# Recognizing the helical face of FlgC with a minibinder

The target is the flagellar basal-body rod protein FlgC from Planctomycetota, possibly a single domain of it: MIRALDISSSAVSAQRIRLDVIAGNIANAQTTRQEDGTIAPYRRRFVTLMSGDGQGGPGAHVDSVELDPSPFRLKYDPGHPDRIRSGPSTGYVQLPNVNTTLEYVDALEASRAYEANISMMNVTRGMVQQALRLLA

The starting design is a 73-residue minibinder: SEEERVEELKRFLRLLLSVLRALIRFVPDEEKRAEFRRRFDEIKSKVDDVETKEEGKALIRRTQRLMAEAEKQ

Folding the sequences together gives this model.
Amino acid sequence: MIRALDISSSAVSAQRIRLDVIAGNIANAQTTRQEDGTIAPYRRRFVTLMSGDGQGGPGAHVDSVELDPSPFRLKYDPGHPDRIRSGPSTGYVQLPNVNTTLEYVDALEASRAYEANISMMNVTRGMVQQALRLLA
Amino acid sequence: SEEERVEELKRFLRLLLSVLRALIRFVPDEEKRAEFRRRFDEIKSKVDDVETKEEGKALIRRTQRLMAEAEKQ
């Protein structure tokens, strides 16, 4: 396997997973309840990347998907069914710590990396095919 | 607002579709490439008609699945 092709393949998968995580953040940017019905907002997730394919090969891979520890957002919304009902924050809703504008910027970066790696794989494949045709 | 939320999802969906379009061009097998393009066109035709968060999320998931399938080619 040509080294450039191996590097691009693992990096492609890593960036796709990053886009999937970003999709989850954007989709849940207003989610105030867990799936079990517990009133707790969705918490932003992000990926950490490591060099290599995770098996000693070249490229990059997702090391882990992490929860962003930053504070939840507070929005005054006393009509919201999931509002805080007592204490100094009464009438506020805890919202996910997701900024959809920043998520979209991160998505643009991930998409550019994804496309670059796909493009490199295609160029390398074409070069291998050309070389094989010449050797025939 | 719900309307703002839907527009955010549609913007992200359009980004994913642009990436998917690029990916499909590199699928070497002509028959699989045509199948992926048909499925891409079906999703794209529905984007402007998305009116709810659930519709937007569903199209995003369909697009993500198609990207994963095309990536394996």

The site is mostly helical. One stretch of the target runs from Val12 to Gln30 and includes the charged residues Arg16 and Asp20. Another runs from Thr100 to Arg125 and presents Tyr104, Leu108, Ser111, Tyr114 and Ile118. The binder's helix 1 lies mainly along the second stretch, and its helix 3 mainly along the first.

All structures here are computed, so every effect on binding is a prediction rather than a measurement. Each round makes one replacement in the baseline, the best design up to that point.

## Asp20 and the track of helix 1

Round 1 makes the replacement Q64R in helix 3, where the binder's Gln64 hydrogen-bonds to the target's Asp20. The variant is a poorer predicted binder, and the starting design remains the baseline. Arg64 forms a salt bridge with Asp20, but the binder's Glu71 loses its hydrogen bond to the target's Ser13. The longer side chain may fit this gap less well despite its complementary charge.

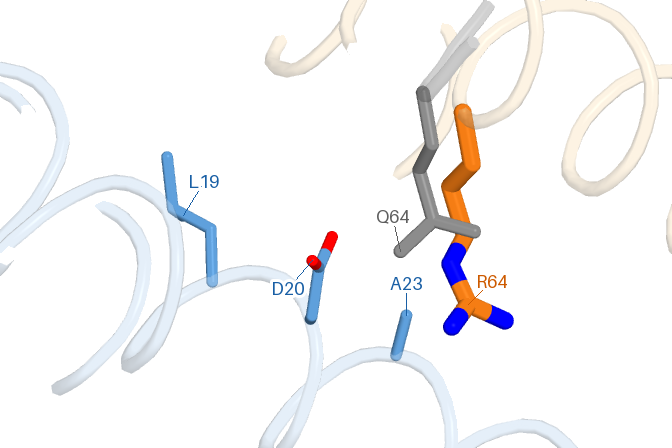
Q64R beside the target's Leu19, Asp20 and Ala23, with the old side chain gray, the new one orange and target residues blue. Each close-up shows one of several predicted models, with close polar atoms joined by dashes; only those that persist from model to model count as bonds in the text.

In round 2, F26M replaces a helix 1 phenylalanine that rests against the target's Ile118, Ser119 and Asn122. This is predicted to weaken binding and is not kept. Met26 reaches the same residues and adds a backbone hydrogen bond to the target's Arg125, while the binder's Glu71 again loses its bond to Ser13. A flexible chain probably covers this patch less effectively than a broad, rigid ring.

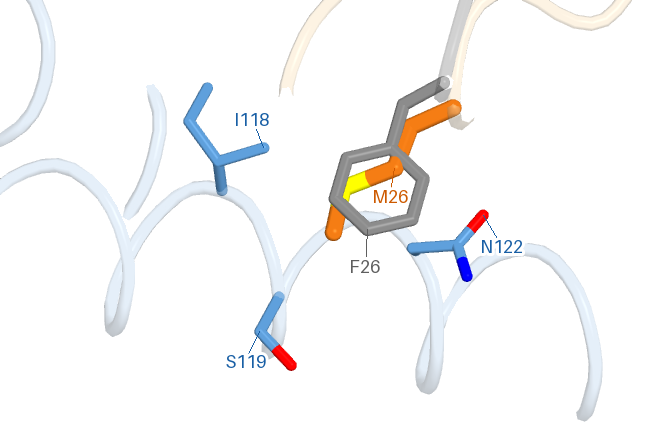
F26M with the target's Ile118, Ser119 and Asn122.

The binder's Leu15, in helix 1, nestles among the target's Tyr104, Ala107, Leu108 and Ser111. Round 3 tests L15E, which yields a far poorer predicted binder and is dropped. Glu15 hydrogen-bonds to Ser111 and still meets Leu108, but gives up Tyr104 and Ala107. The pocket seems to need leucine's fit, and hydrogen bonding is unlikely to repay the cost of burying a carboxylate there.

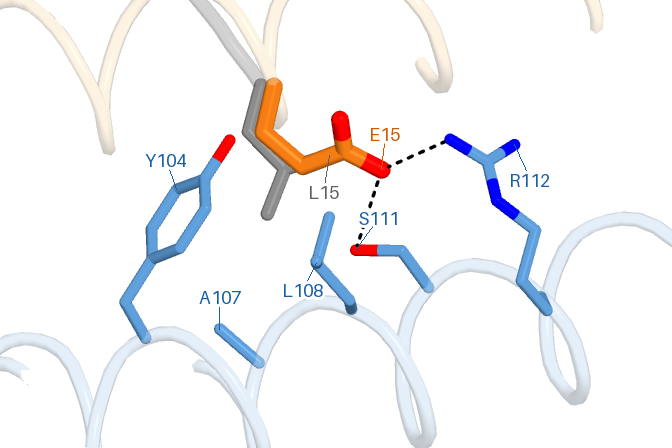
L15E among the target's Tyr104, Ala107, Leu108, Ser111 and Arg112.

Round 4 moves one helical turn back with R11Y, where the binder's Arg11 lies against the target's Tyr104. The replacement is predicted to weaken binding greatly, and the baseline stands. The model cannot place this variant on the target with confidence, so its contacts are unknown and the cause remains uncertain.

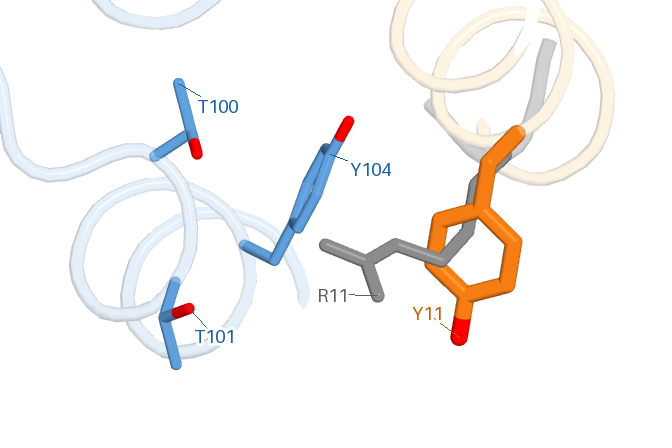
R11Y near the target's Thr100, Thr101 and Tyr104.

Round 5 tries Q64N, shortening the binder side chain that hydrogen-bonds to the target's Asp20. The result is a poorer predicted binder, which is set aside. Asn64 keeps that bond and some packing appears elsewhere, but the binder's Lys57 loses its hydrogen bond to the backbone of the target's Ala27. Reaching Asp20 with a shorter amide may shift helix 3.

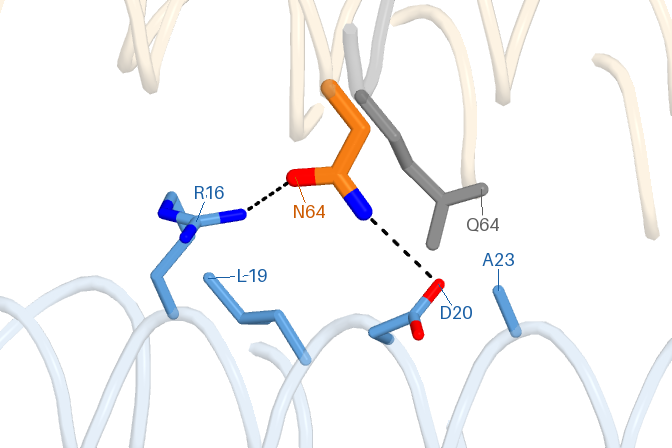
Q64N with the target's Arg16, Leu19, Asp20 and Ala23.

## Around Tyr114 and along helix 3

In round 6, L23G removes a helix 1 side chain that contacts the target's Tyr114 and Ile118. The variant is a better predicted binder and becomes the baseline.

Gly23 only grazes Tyr114, but the binder's Leu16 and Val19 now meet the target's Leu19, and its Met67 reaches the target's Arg16. The binder's Glu71 gives up its contact with Val12 and its hydrogen bond to Tyr114. Glycine usually destabilizes a helix, so the likely benefit is room: without the leucine, neighboring surfaces may settle together more closely.

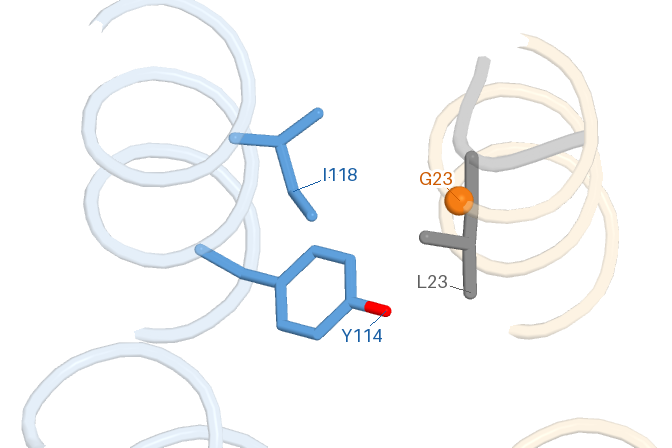
L23G opposite the target's Tyr114 and Ile118.

Round 7 applies Q64Y to this baseline, in which the binder's Gln64 still hydrogen-bonds to the target's Asp20. Binding is predicted to weaken sharply, so glutamine stays. Tyr64 lies against the target's Leu19 and Asp20 and hydrogen-bonds to the backbone there, but the binder's Lys57 and Glu71 lose their bonds to Ala27 and Ser13. Longer, shorter and aromatic side chains all disturb other helix 3 contacts, suggesting that glutamine best matches the spacing.

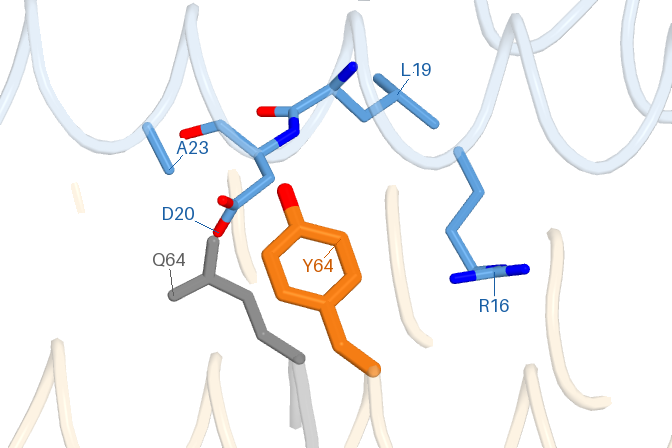
Q64Y beside the target's Arg16, Leu19, Asp20 and Ala23.

The binder's Ile60, also in helix 3, makes only glancing contact with the target's Ala23. Round 8 trims it with I60V, giving a far poorer predicted binder that is not retained. Val60 brushes Ala23 just as lightly, so direct contact does not explain the result. The binder's Lys57 loses its bond to the target's Ala27, and its Val19 leaves the target's Leu19. Isoleucine may help hold the binder's helices in position.

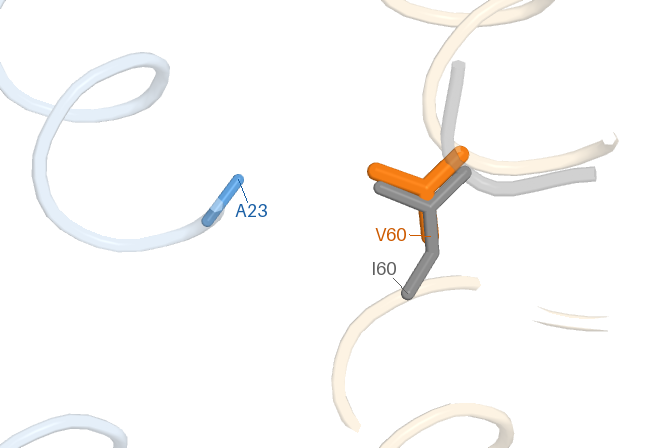
I60V near the target's Ala23.

Round 9 introduces E71Y near the end of helix 3. The binder's Glu71 hydrogen-bonds to the target's Ser13, touches both Ser13 and Arg16, and forms a salt bridge with the arginine. The replacement is predicted to weaken binding and is discarded. Tyr71 hydrogen-bonds to the target's Ser9 and lies over Val12 and Ser13, but neither it nor the binder's Met67 engages Arg16. The new contacts apparently cannot substitute for the charge pair.

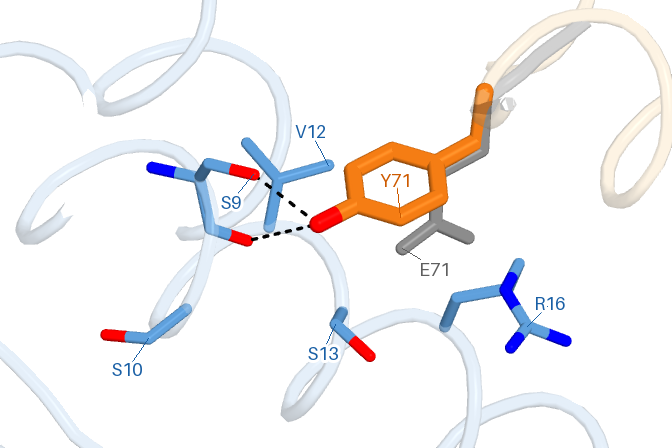
E71Y with the target's Ser9, Ser10, Val12, Ser13 and Arg16.

## Polar partners from Thr100 to Arg16

Round 10 neutralizes a helix 1 residue with E8Q. The binder's Glu8 touches and hydrogen-bonds to the target's Thr100. Predicted binding is essentially unchanged, and the baseline keeps glutamate. Gln8 preserves both interactions, although the binder's Arg5 slips off the target's Gln30. A threonine hydroxyl can pair with either an amide or a carboxylate, so charge seems unimportant here.

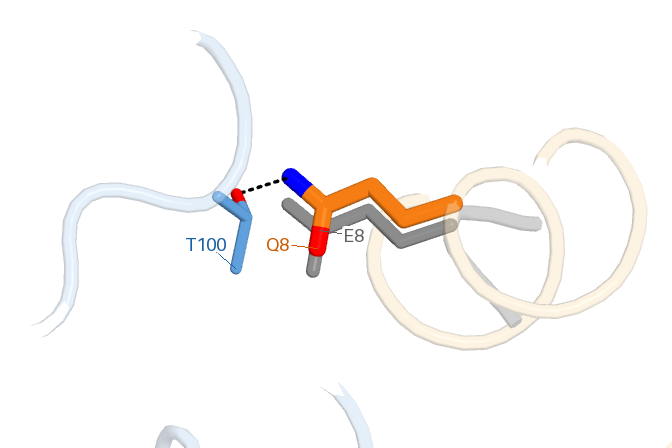
E8Q next to the target's Thr100.

In round 11, V19T alters a helix 1 valine that sits against the target's Leu19, Ser111 and Tyr114. This is predicted to strengthen binding, and the variant becomes the baseline, carrying L23G with it.

Thr19 leaves Leu19 but stays against Ser111 and Tyr114, and it now hydrogen-bonds to Ser111. The binder's Ala22, Met67 and Ala68 gain contacts with the target's Glu115, Tyr114 and Arg16, respectively. Threonine has nearly the shape of valine, so it probably gives the serine a polar partner at little steric cost.

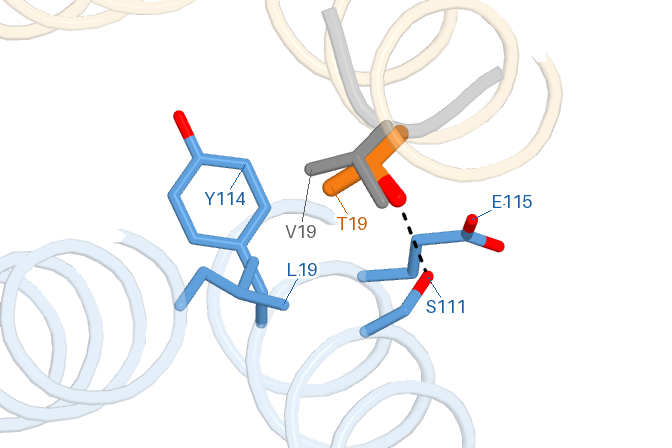
V19T among the target's Leu19, Ser111, Tyr114 and Glu115.

Round 12 tests E71A. In this baseline the binder's Glu71 contacts the target's Val12, hydrogen-bonds to the side chain and backbone of Ser13, and pairs with Arg16. The alanine variant is a poorer predicted binder and goes no further. Ala71 scarcely reaches Arg16, and losing the polar network is the likely cause.

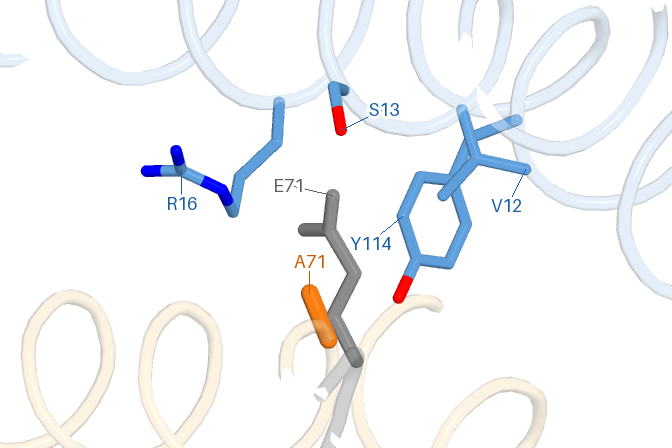
E71A with the target's Val12, Ser13, Arg16 and Tyr114.

The binder's Arg5, early in helix 1, now lies against the target's Ile26 and Ala27 and hydrogen-bonds to their backbone. Round 13 makes R5Q, which leaves predicted binding about the same and is not adopted. Gln5 touches the target's Gln30 instead, while the binder's Leu9 picks up Ala27. Those backbone bonds appear dispensable, perhaps because water competes for them at the rim.

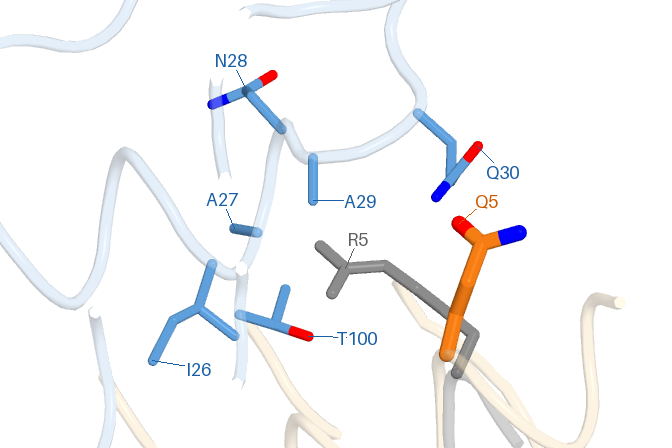
R5Q beside the target's Ile26 through Gln30 and Thr100.

Round 14 tries E71L, putting a hydrocarbon in place of the binder glutamate that engages the target's Val12, Ser13 and Arg16. Binding is predicted to weaken, and the baseline holds. Leu71 rests against the target's Val12, Arg16 and Tyr114 but makes no polar bonds. Tyrosine, alanine and leucine all forfeit the salt bridge, which points to charge pairing as this position's main role.

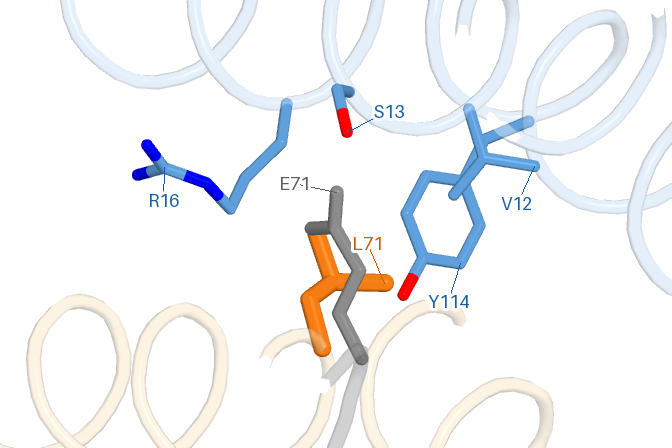
E71L with the target's Val12, Ser13, Arg16 and Tyr114.

## The Tyr104 pocket, Arg125 and Ala23

Round 15 enlarges the binder's Leu15, seated among the target's Tyr104, Ala107, Leu108 and Ser111, with L15F. The variant is a much poorer predicted binder and is rejected. Phe15 keeps the other partners but loses Tyr104. The binder's Arg11 also leaves Tyr104, and its Phe12 leaves Ala107. The ring probably crowds its neighbors off the surface. Together with L15E, this suggests that the pocket selects for shape as well as hydrophobicity.

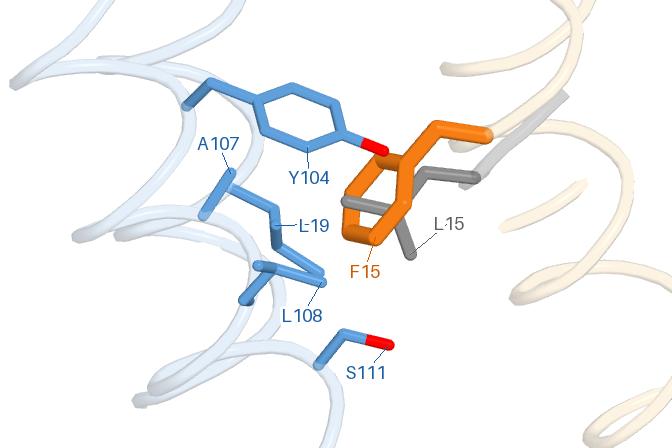
L15F among the target's Leu19, Tyr104, Ala107, Leu108 and Ser111.

In round 16, P28A changes a proline in the loop after helix 1 that only skims the target's Arg125. The predicted effect on binding is negligible, so proline remains. Ala28 is equally peripheral, and the binder's Phe26 gains contact with the target's Met121. The interface seems not to depend on proline's rigidity.

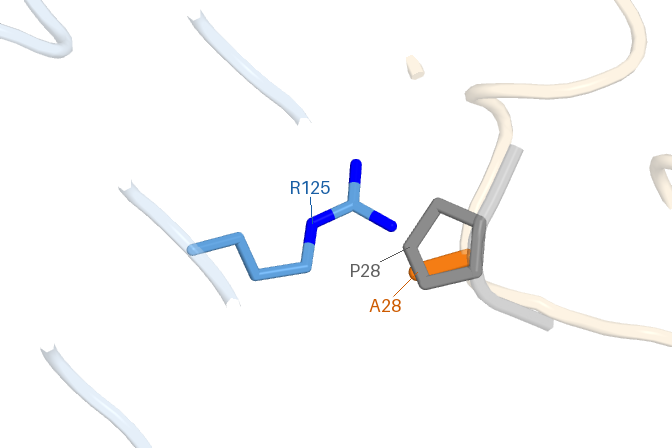
P28A near the target's Arg125.

Round 17 makes I60Y, where the binder's isoleucine lightly touches the target's Ala23. This is predicted to weaken binding severely and is not carried forward. Tyr60 presses against Ala23 and Asp20 and hydrogen-bonds to the aspartate, while the binder's Gln64 loses its own bond to Asp20 and its Lys57 leaves the target's Ala27. Since both valine and tyrosine are costly, isoleucine's size probably matters for seating helix 3.

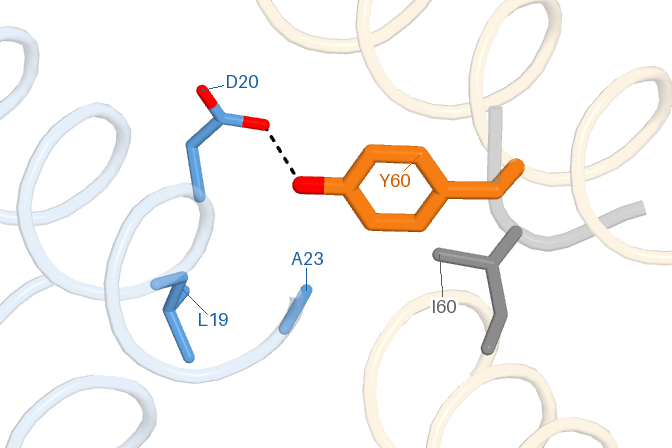
I60Y with the target's Leu19, Asp20 and Ala23.

## The interface as a whole

The best design overall is the baseline from round 11, combining L23G and V19T: SEEERVEELKRFLRLLLSTLRAGIRFVPDEEKRAEFRRRFDEIKSKVDDVETKEEGKALIRRTQRLMAEAEKQ

It is a better predicted binder than the starting design, and its interface is modeled with confidence.

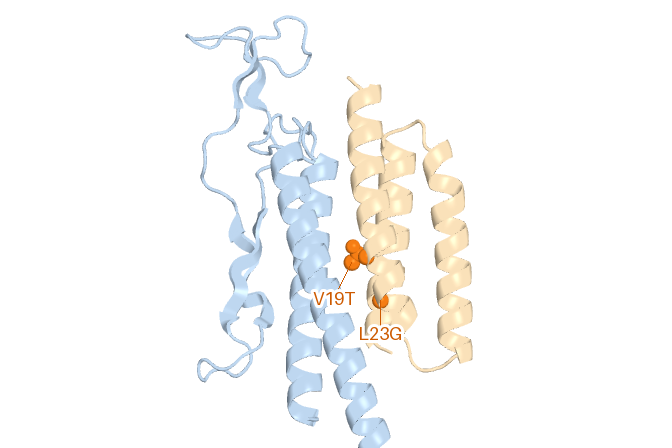
The whole final complex, with the target pale blue, the binder pale orange and side chains that differ from the start as orange spheres.

Along the binder's helix 1, the predictions favor leucine at position 15 for the pocket by the target's Tyr104 and Leu108, threonine at 19 to bond with Ser111, and glycine over leucine at 23 opposite Tyr114. Phenylalanine is preferred to methionine at 26, against the target's Ile118. Arginine is preferred to tyrosine at 11, though the reason is unclear. The binder's Phe12 also contacts the target's Ala23, Ile26 and Ala107, but is untested.

Along helix 3, the predictions favor isoleucine at 60, glutamine at 64 for the target's Asp20, and glutamate at 71 for Ser13 and Arg16. Binder positions 5, 8 and 28 tolerate the replacements tried.

The predictions argue against burying a charge at binder position 15, putting aromatic rings at 11, 15, 60 or 64, shortening 60 or 64, and removing the acid at 71. On this target, a new hydrogen bond or salt bridge appears most useful when the side chain that makes it also fits the available space.